The target is the archaeal large ribosomal subunit protein uL23.

Target sequence: MALIKYPITTEKAIGMIELQNKIVFVVDKSATKPGVKEEVEKTFGVKVAQVNILITPKGQKRAYVKLAKGFSADEVAAKMGVA

Starting binder sequence: SIAILYYRQLQRSIRIAEELLRQNGSLRRIRGYINFAFYFANQLMNEAEPSGAALGMSAAELRRRLRRDRRRLERLQRRYEREARRRARASDHD

Here is the predicted structure of the unmutated complex.
Amino acid sequence: MALIKYPITTEKAIGMIELQNKIVFVVDKSATKPGVKEEVEKTFGVKVAQVNILITPKGQKRAYVKLAKGFSADEVAAKMGVA
Amino acid sequence: SIAILYYRQLQRSIRIAEELLRQNGSLRRIRGYINFAFYFANQLMNEAEPSGAALGMSAAELRRRLRRDRRRLERLQRRYEREARRRARASDHD
């Protein structure tokens, strides 16, 4: 995974997996929405509906990745845990 | 150091998953914490020499701790699976 660094696992982020079908990653500063979408889809064999990117006050870039219908953020988290 | 972050998140994820199981919490949240704990443990194990250095211990000591944490996670996953089956049987009853 070239753009994706690691998942955010705060209680809020875990809640997003459950309630919003979203998974949050810390990403490289060069990451773009299309780049993250492509990397997640290829790496985990899923379809992504939407990517939103923000930069935290400390300069960390985060990607909020919502999975398309038929795919779950739980599935992505599970695949991360196996590998 | 990324290793310090991963080790802290590994320990936190295990503790929260155990607590949620004791409280009959959300199975999806428990599964999420277990999955991420395995992820962080795997990352540390794959990079045990630099991770141990960043954590102030040898790679051998870090591997011993991670093997203990992994056994704890495996027991936790079995508890989760039993609980998931219990809730599925309860919801399957009419």
């Amino acid at each position: 995974m070239a753009l994706i660094k690691y998942p955010i696992t705060t209680e809020k982020a875990i809640g997003m997996i459950e309630l919003q079908n979203k998974i949050v990653f810390v990403v490289d500063k060069s990451a773009t929405k299309p780049g993250v979408k492509e990397e997640v889809e290829k790496t985990f064999g899923v379809k992504v509906a939407q990517v939103n990117i923000l930069i935290t006050p400390k300069g960390q870039k985060r990607a909020y990745v919502k999975l398309a219908k038929g795919f779950s953020a739980d599935e992505v988290a599970a695949k991360m845990g196996v590998a | 150091s990324i290793a310090i972050l991963y080790y802290r998140q590994l320990q936190r994820s295990i503790r929260i998953a155990e607590e949620l199981l004791r409280q009959n919490g959300s199975l999806r949240r428990i599964r999420g914490y277990i999955n991420f704990a395995f992820y962080f443990a795997n990352q540390l194990m794959n990079e045990a020499e630099p991770s141990g250095a960043a954590l102030g211990m040898s790679a051998a000591e870090l591997r011993r701790r991670l093997r203990r944490d992994r056994r704890r996670l495996e027991r936790l996953q079995r508890r989760y699976e039993r609980e998931a089956r219990r809730r599925a049987r309860a919801s399957d009853h009419d």

Every structure and binding outcome described here is a computational prediction, and none has been measured.

On this prediction, Q9E would make binding stronger. Binder position 9 lies in the first helix, where both glutamine and glutamate form a hydrogen bond to target T9. The two side chains have nearly the same reach, so the gain may come from the carboxylate being a better hydrogen-bond acceptor than the amide. This variant becomes the parent sequence, the design on which further substitutions are made and against which they are compared.

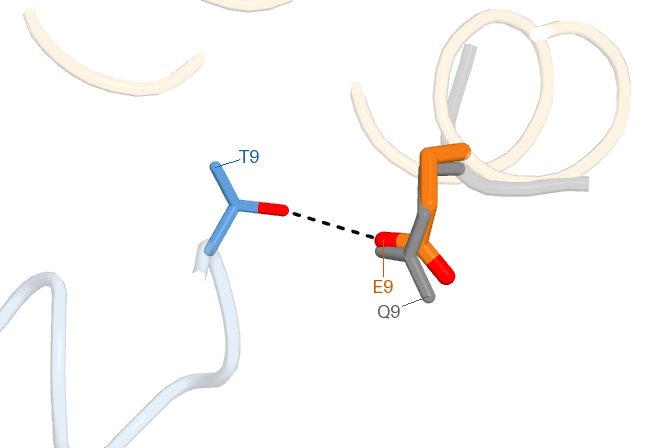
Q9E is shown beside target T9, with the old side chain in gray, the new one in orange and the target residue in blue. Only one of the repeated predictions is pictured each time, with dashes for its possible hydrogen bonds; the text counts only contacts that most of the models share.

Given R28K+F40Y, the model would expect greatly diminished binding. In the binder's second helix, R28 donates hydrogen bonds to the backbone of target I17 and E18, rests against E18 and forms a salt bridge with D74. Lysine retains only the packing against E18, probably because its amino group cannot span the partners that a broad guanidinium group reaches. At binder position 40, tyrosine keeps phenylalanine's contact with target T9 and adds a hydrogen bond to it, but loses P7. Either substitution could contribute, and neither is retained.

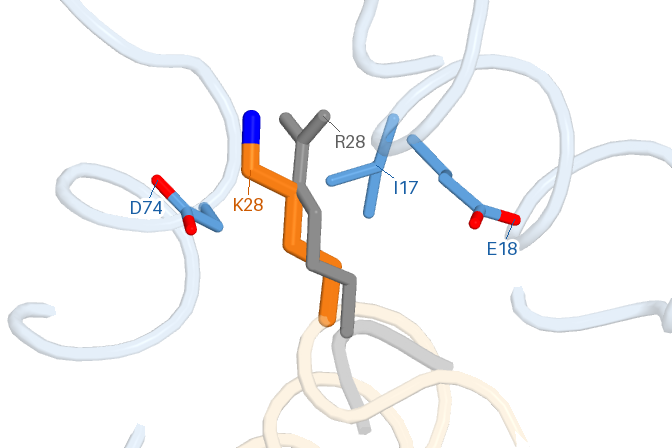
R28K is shown with target I17, E18 and D74.

E74R is likely, relative to the parent sequence, neutral for binding the target. This position lies in the binder's fourth helix, and neither side chain makes a persistent contact with uL23, which plausibly explains why even a charge reversal is tolerated. The parent sequence keeps E74.

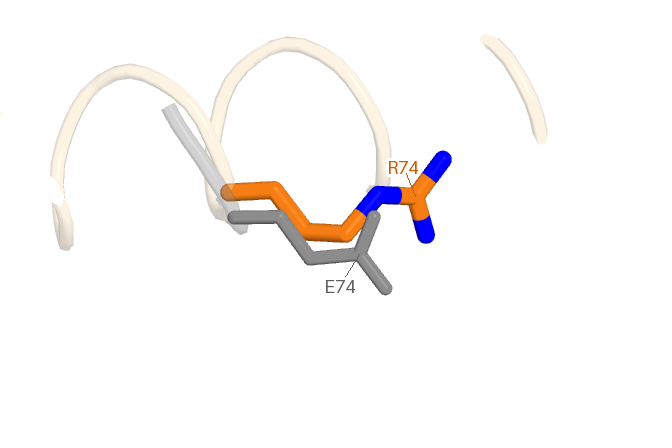
E74R is shown with no target residue near enough to draw.

On this prediction, E9W+F40W would make binding much weaker. In the parent sequence, binder E9 hydrogen-bonds to target T9, while binder F40 lies against P7 and T9. The variant cannot be placed reliably on the target, so its contacts are unknown. Two bulky indole rings may crowd the same small patch, but their effects cannot be separated, and the pair is discarded.

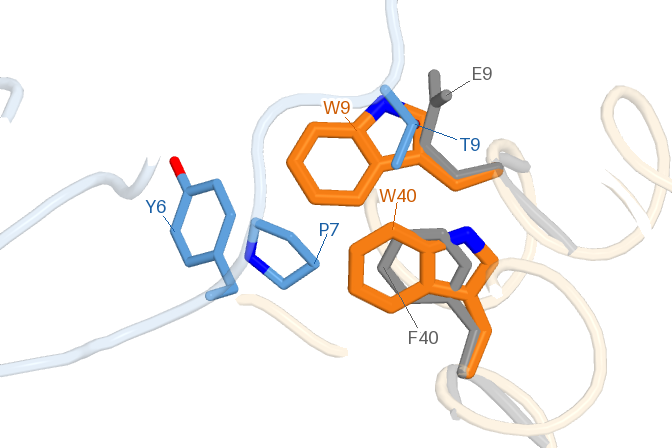
E9W+F40W is shown near target Y6, P7 and T9, with the variant superimposed on the parent's pose.

Given F36L+Y39H, the model would expect sharply diminished binding. Binder F36 sits at the center of the interface, among target P7, T9, I14, I17, I23 and A77, and Y39, one helical turn along, covers P7 and M80. No dependable binding arrangement emerges for the variant. Leucine may underfill this largely nonpolar site, and histidine offers a smaller, more polar ring than tyrosine, though neither substitution is tested alone. Both parent residues stay.

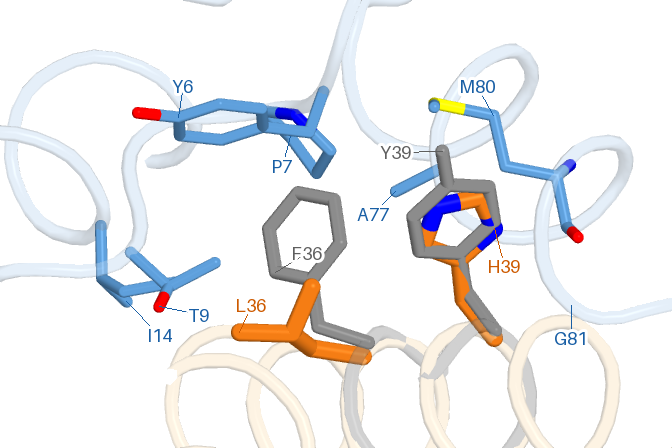
F36L+Y39H is shown with target Y6, P7, T9, I14, A77, M80 and G81, with the variant superimposed on the parent's pose.

R12S is likely detrimental to binding, relative to the parent sequence. From the binder's first helix, R12 reaches the backbone of target T9 and makes a hydrogen bond, whereas serine has no lasting contact with the target. Serine can also donate a hydrogen bond, but it appears too short to do so here, and arginine is kept.

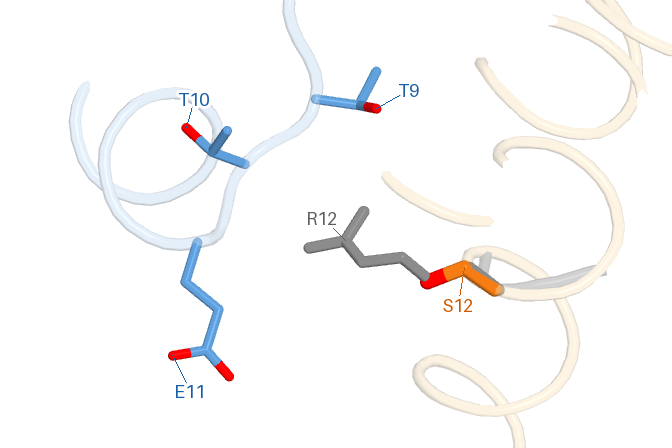
R12S is shown with target T9, T10 and E11.

On this prediction, N35M would weaken binding considerably. Binder N35, in the second helix, fits against A77 and A78 on a target helix. With methionine, the position of the binder becomes uncertain. A surface of alanines might seem to invite a hydrophobic partner, but their small side chains let the helices approach closely, and a longer residue may not fit between them. The variant is set aside.

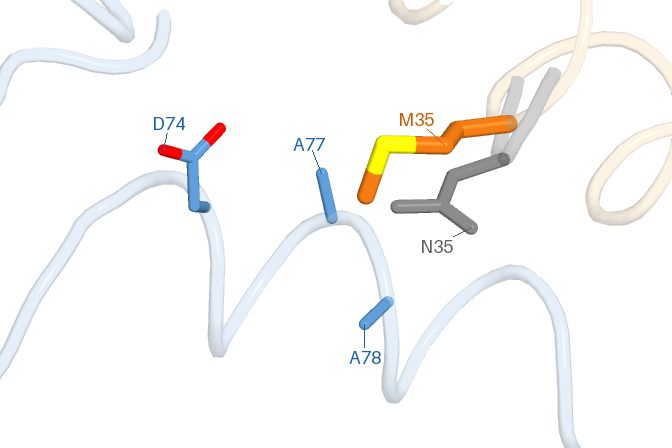
N35M is shown with target D74, A77 and A78.

Given Y39E, the model would expect markedly diminished binding. The binder's tyrosine ring lies over target P7 and M80, and the glutamate variant yields no trustworthy complex. Removing the ring and placing a charge beside these nonpolar side chains would probably cost both packing and favorable contact with water. The parent sequence is unchanged.

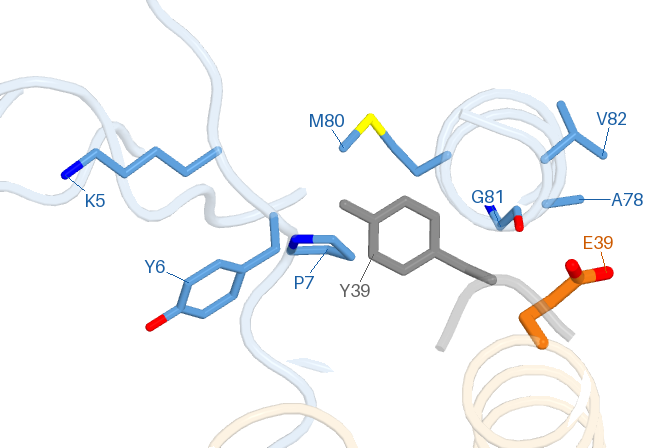
Y39E is shown with target K5, Y6, P7, A78, M80, G81 and V82.

Y6F is likely, relative to the parent sequence, beneficial for binding the target. The ring at position 6 of the binder's first helix meets the target's own Y6 both before and after the substitution. The contacts therefore do not explain the gain, although the lost hydroxyl has no apparent hydrogen-bond partner on the target and may be unfavorable to bury. The new parent sequence carries Y6F+Q9E.

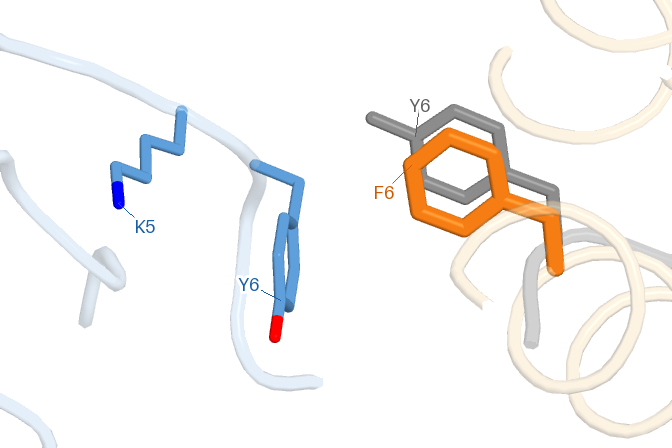
Binder Y6F is shown with target K5 and Y6.

On this prediction, Y33M would make binding far weaker. Both side chains, at this position in the binder's second helix, lie against target I14, but the variant also loses a contact that binder R31 makes with target D74 in the current parent. These changes hardly account for so large an effect. A rigid aromatic ring may support the interface better than a flexible thioether, and Y33 is retained.

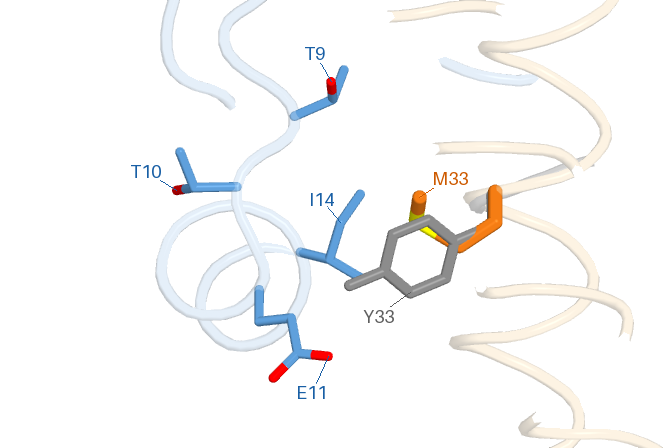
Y33M is shown with target T9, T10, E11 and I14.

Given N35A+D69R, the model would expect diminished binding. Alanine at binder position 35 only grazes target A77, A78 and G81, whereas asparagine fits against A77 and A78. Binder R31 also loses its packing and salt bridge with target D74, and binder N42 loses contact with A83. Position 69, in the binder's fourth helix, stays clear of the target with either residue. N35A is thus the likelier cause, although it is not isolated, and neither substitution is adopted.

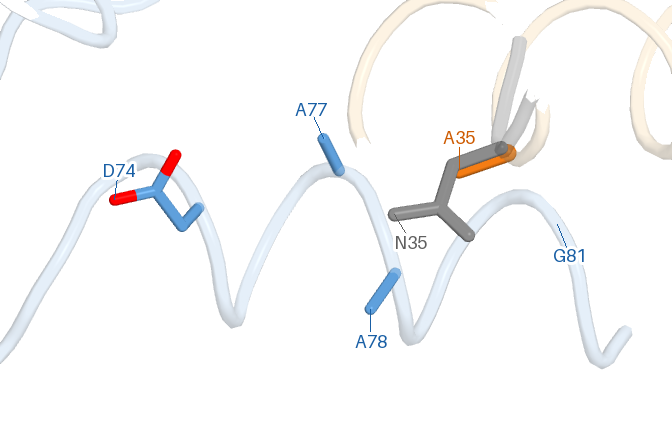
N35A is shown with target D74, A77, A78 and G81.

N35E is likely, relative to the parent sequence, detrimental to binding the target. Glutamate preserves the contacts with target A77 and A78, but binder R31 again gives up its packing and salt bridge with D74. A new negative charge near that target aspartate may be unfavorable. Together with the methionine and alanine variants, this suggests that position 35 suits a compact, uncharged residue still large enough to reach the target helix. N35 stays.

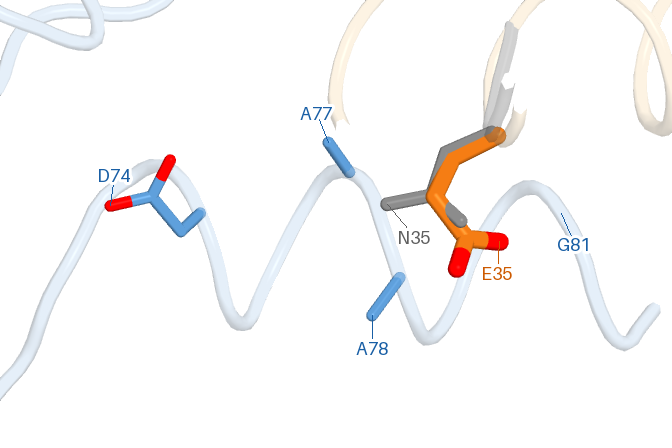
N35E is shown with target D74, A77, A78 and G81.

On this prediction, E9R would weaken binding severely. The hydrogen bond from binder position 9 to target T9 disappears, and arginine finds no stable replacement. The binder also shifts on the target, so that its R12 no longer bonds to the T9 backbone and its R31 separates from D74. Glutamine and glutamate can both accept a hydrogen bond, whereas the longer, positively charged arginine is a donor, which may explain the disruption. The parent sequence keeps E9.

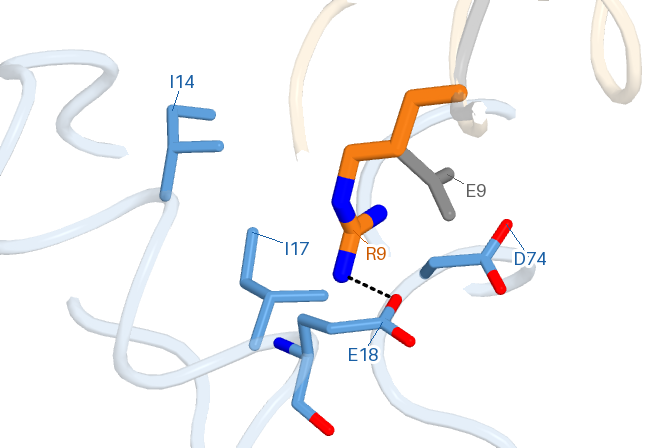
E9R is shown with the parent binder superimposed on the new pose and target I14, I17, E18 and D74 drawn.

Given G32A+Y39W, the model would expect improved binding. Both positions lie in the binder's second helix. G32 only brushes target I14, while alanine's methyl group settles against it, and alanine also generally favors helix formation. In the current parent, Y39 contacts target Y6, P7 and M80 and hydrogen-bonds to the K5 backbone; tryptophan gives up that bond but covers the same three side chains with a larger ring.

The variant also loses binder R31's interactions with target D74 and binder N42's hydrogen bond to the G81 backbone. Better nonpolar packing may outweigh these losses, although the gain cannot be assigned to either substitution alone. The result also suggests that losing R31's contacts does not by itself explain the earlier declines. Both substitutions join Y6F+Q9E in the parent sequence.

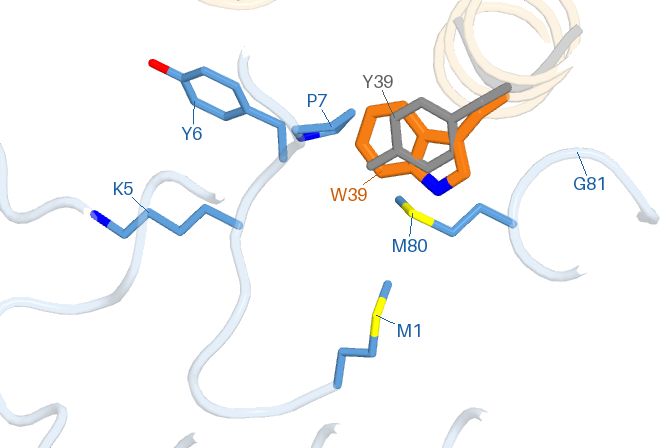
Y39W is shown with target M1, K5, Y6, P7, M80 and G81.

S13N is likely neutral for binding, relative to the parent sequence. Serine, in the binder's first helix, makes only marginal contact with target T9, and asparagine forms a hydrogen bond to it. The new bond brings no evident gain, perhaps because it merely replaces bonds to water. The substitution is not carried forward.

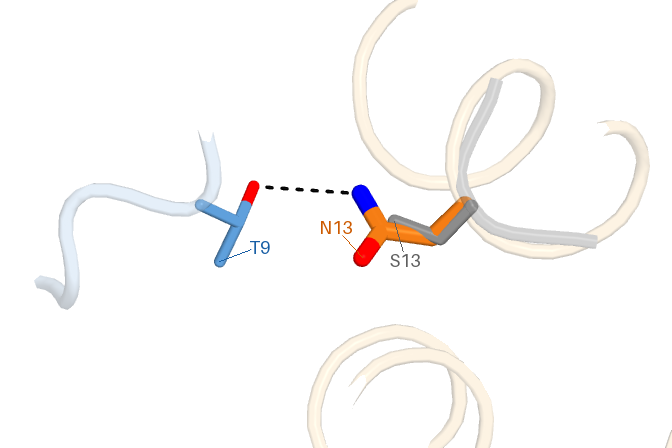
S13N is shown with target T9.

On this prediction, I2L would leave binding about the same. Near the start of the binder's first helix, isoleucine and leucine each rest against target Y6. They are equal in size and similarly hydrophobic, and this contact seems indifferent to where the side chain branches. I2 remains in the parent sequence.

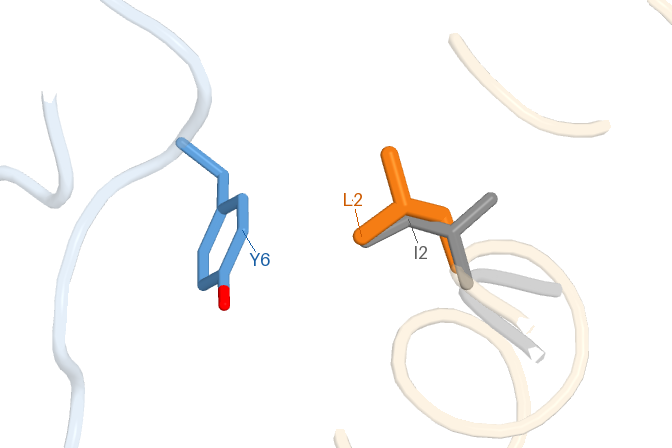
I2L is shown with target Y6.

Given F6L+E9H, the model would expect diminished binding. Leucine at binder position 6 only skims target Y6, against which phenylalanine sits closely. Histidine at position 9 lightly touches target Y6 and T9 and lacks glutamate's hydrogen bond. Binder W39 gains contact with target M1, and binder F40 with P7, but these additions apparently do not compensate. Either weakened interaction in the first helix could be responsible, and the pair is rejected.

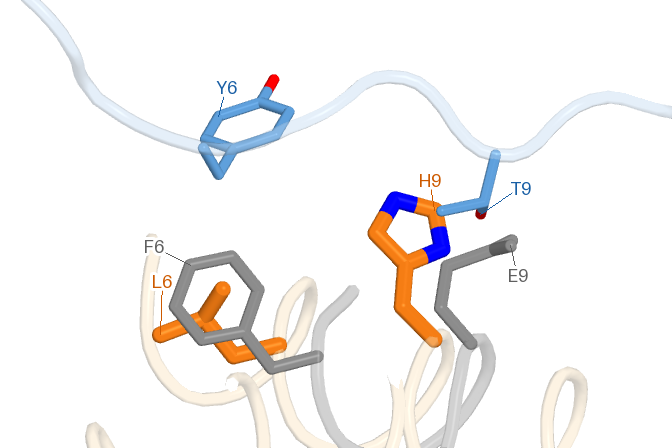
F6L+E9H is shown with target Y6 and T9.

Q77R is likely, relative to the parent sequence, neutral for binding the target. Neither glutamine nor arginine at this position in the binder's fourth helix engages uL23 consistently, so the added charge appears to have no partner. The parent sequence retains Q77.

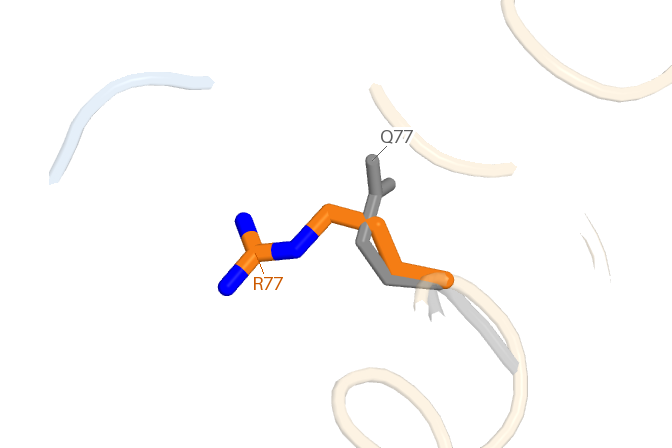
Q77R is shown with no target residue within drawing range.

On this prediction, S91A would make no appreciable difference to binding. The residue lies near the binder's C-terminus, in the fourth helix, and forms no sustained target contact with or without its hydroxyl. The substitution is not adopted.

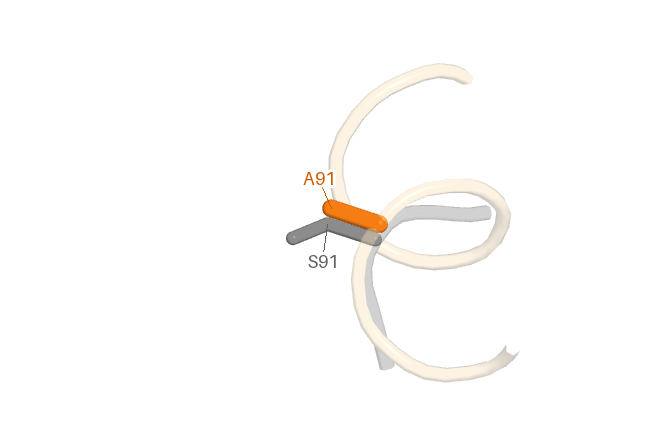
S91A is shown without target residues, as none lies close by.

The best design overall carries Y6F+Q9E+G32A+Y39W. It is predicted to bind far more strongly than the starting design, and its interface is modelled with confidence.

Final binder sequence: SIAILFYRELQRSIRIAEELLRQNGSLRRIRAYINFAFWFANQLMNEAEPSGAALGMSAAELRRRLRRDRRRLERLQRRYEREARRRARASDHD

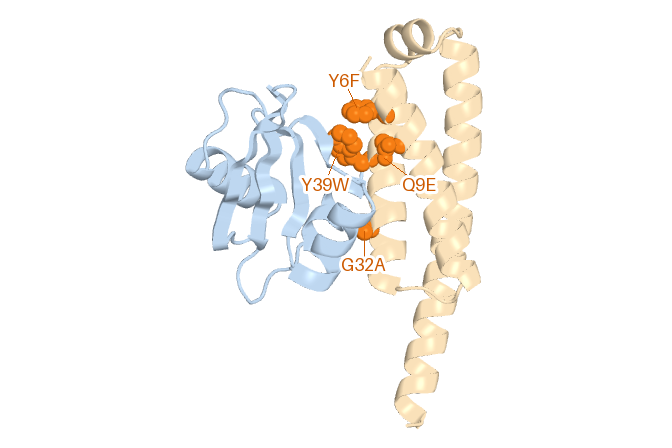
The final complex is shown with the target in pale blue, the binder in pale orange and the side chains that differ from the start as orange spheres.

The predictions favor a binder whose second helix presents closely fitting, mostly aromatic side chains to the nonpolar surface of uL23. Binder F36 occupies the center, among target P7, T9, I14, I17, I23 and A77. Position 39 suits a large aromatic residue over target Y6, P7 and M80, while A32 and Y33 meet target I14, F38 meets G81 and F40 meets T9. Position 35, facing target A77 and A78, does best with asparagine among the residues tried. In the binder's first helix, nonpolar I2, L5 and F6 gather around target Y6, with phenylalanine preferred to tyrosine at position 6.

Around this core, the predictions favor polar side chains of the appropriate reach and charge. Target T9 is served by an acceptor at binder position 9, preferably glutamate, and by a long donor, R12, at its backbone. Binder S26, R28 and R29 engage target E18, with R28 also reaching the I17 backbone and D74.

The modelled results argue against arginine at binder position 9, serine at 12, methionine at 33, methionine or glutamate at 35, and glutamate at 39. Smaller residues at 6, 35 and 36, lysine at 28 and larger rings at 40 also warrant caution, although each is seen only alongside another substitution. Neither an extra hydrogen bond from position 13 nor the changes to the fourth helix offer a predicted benefit.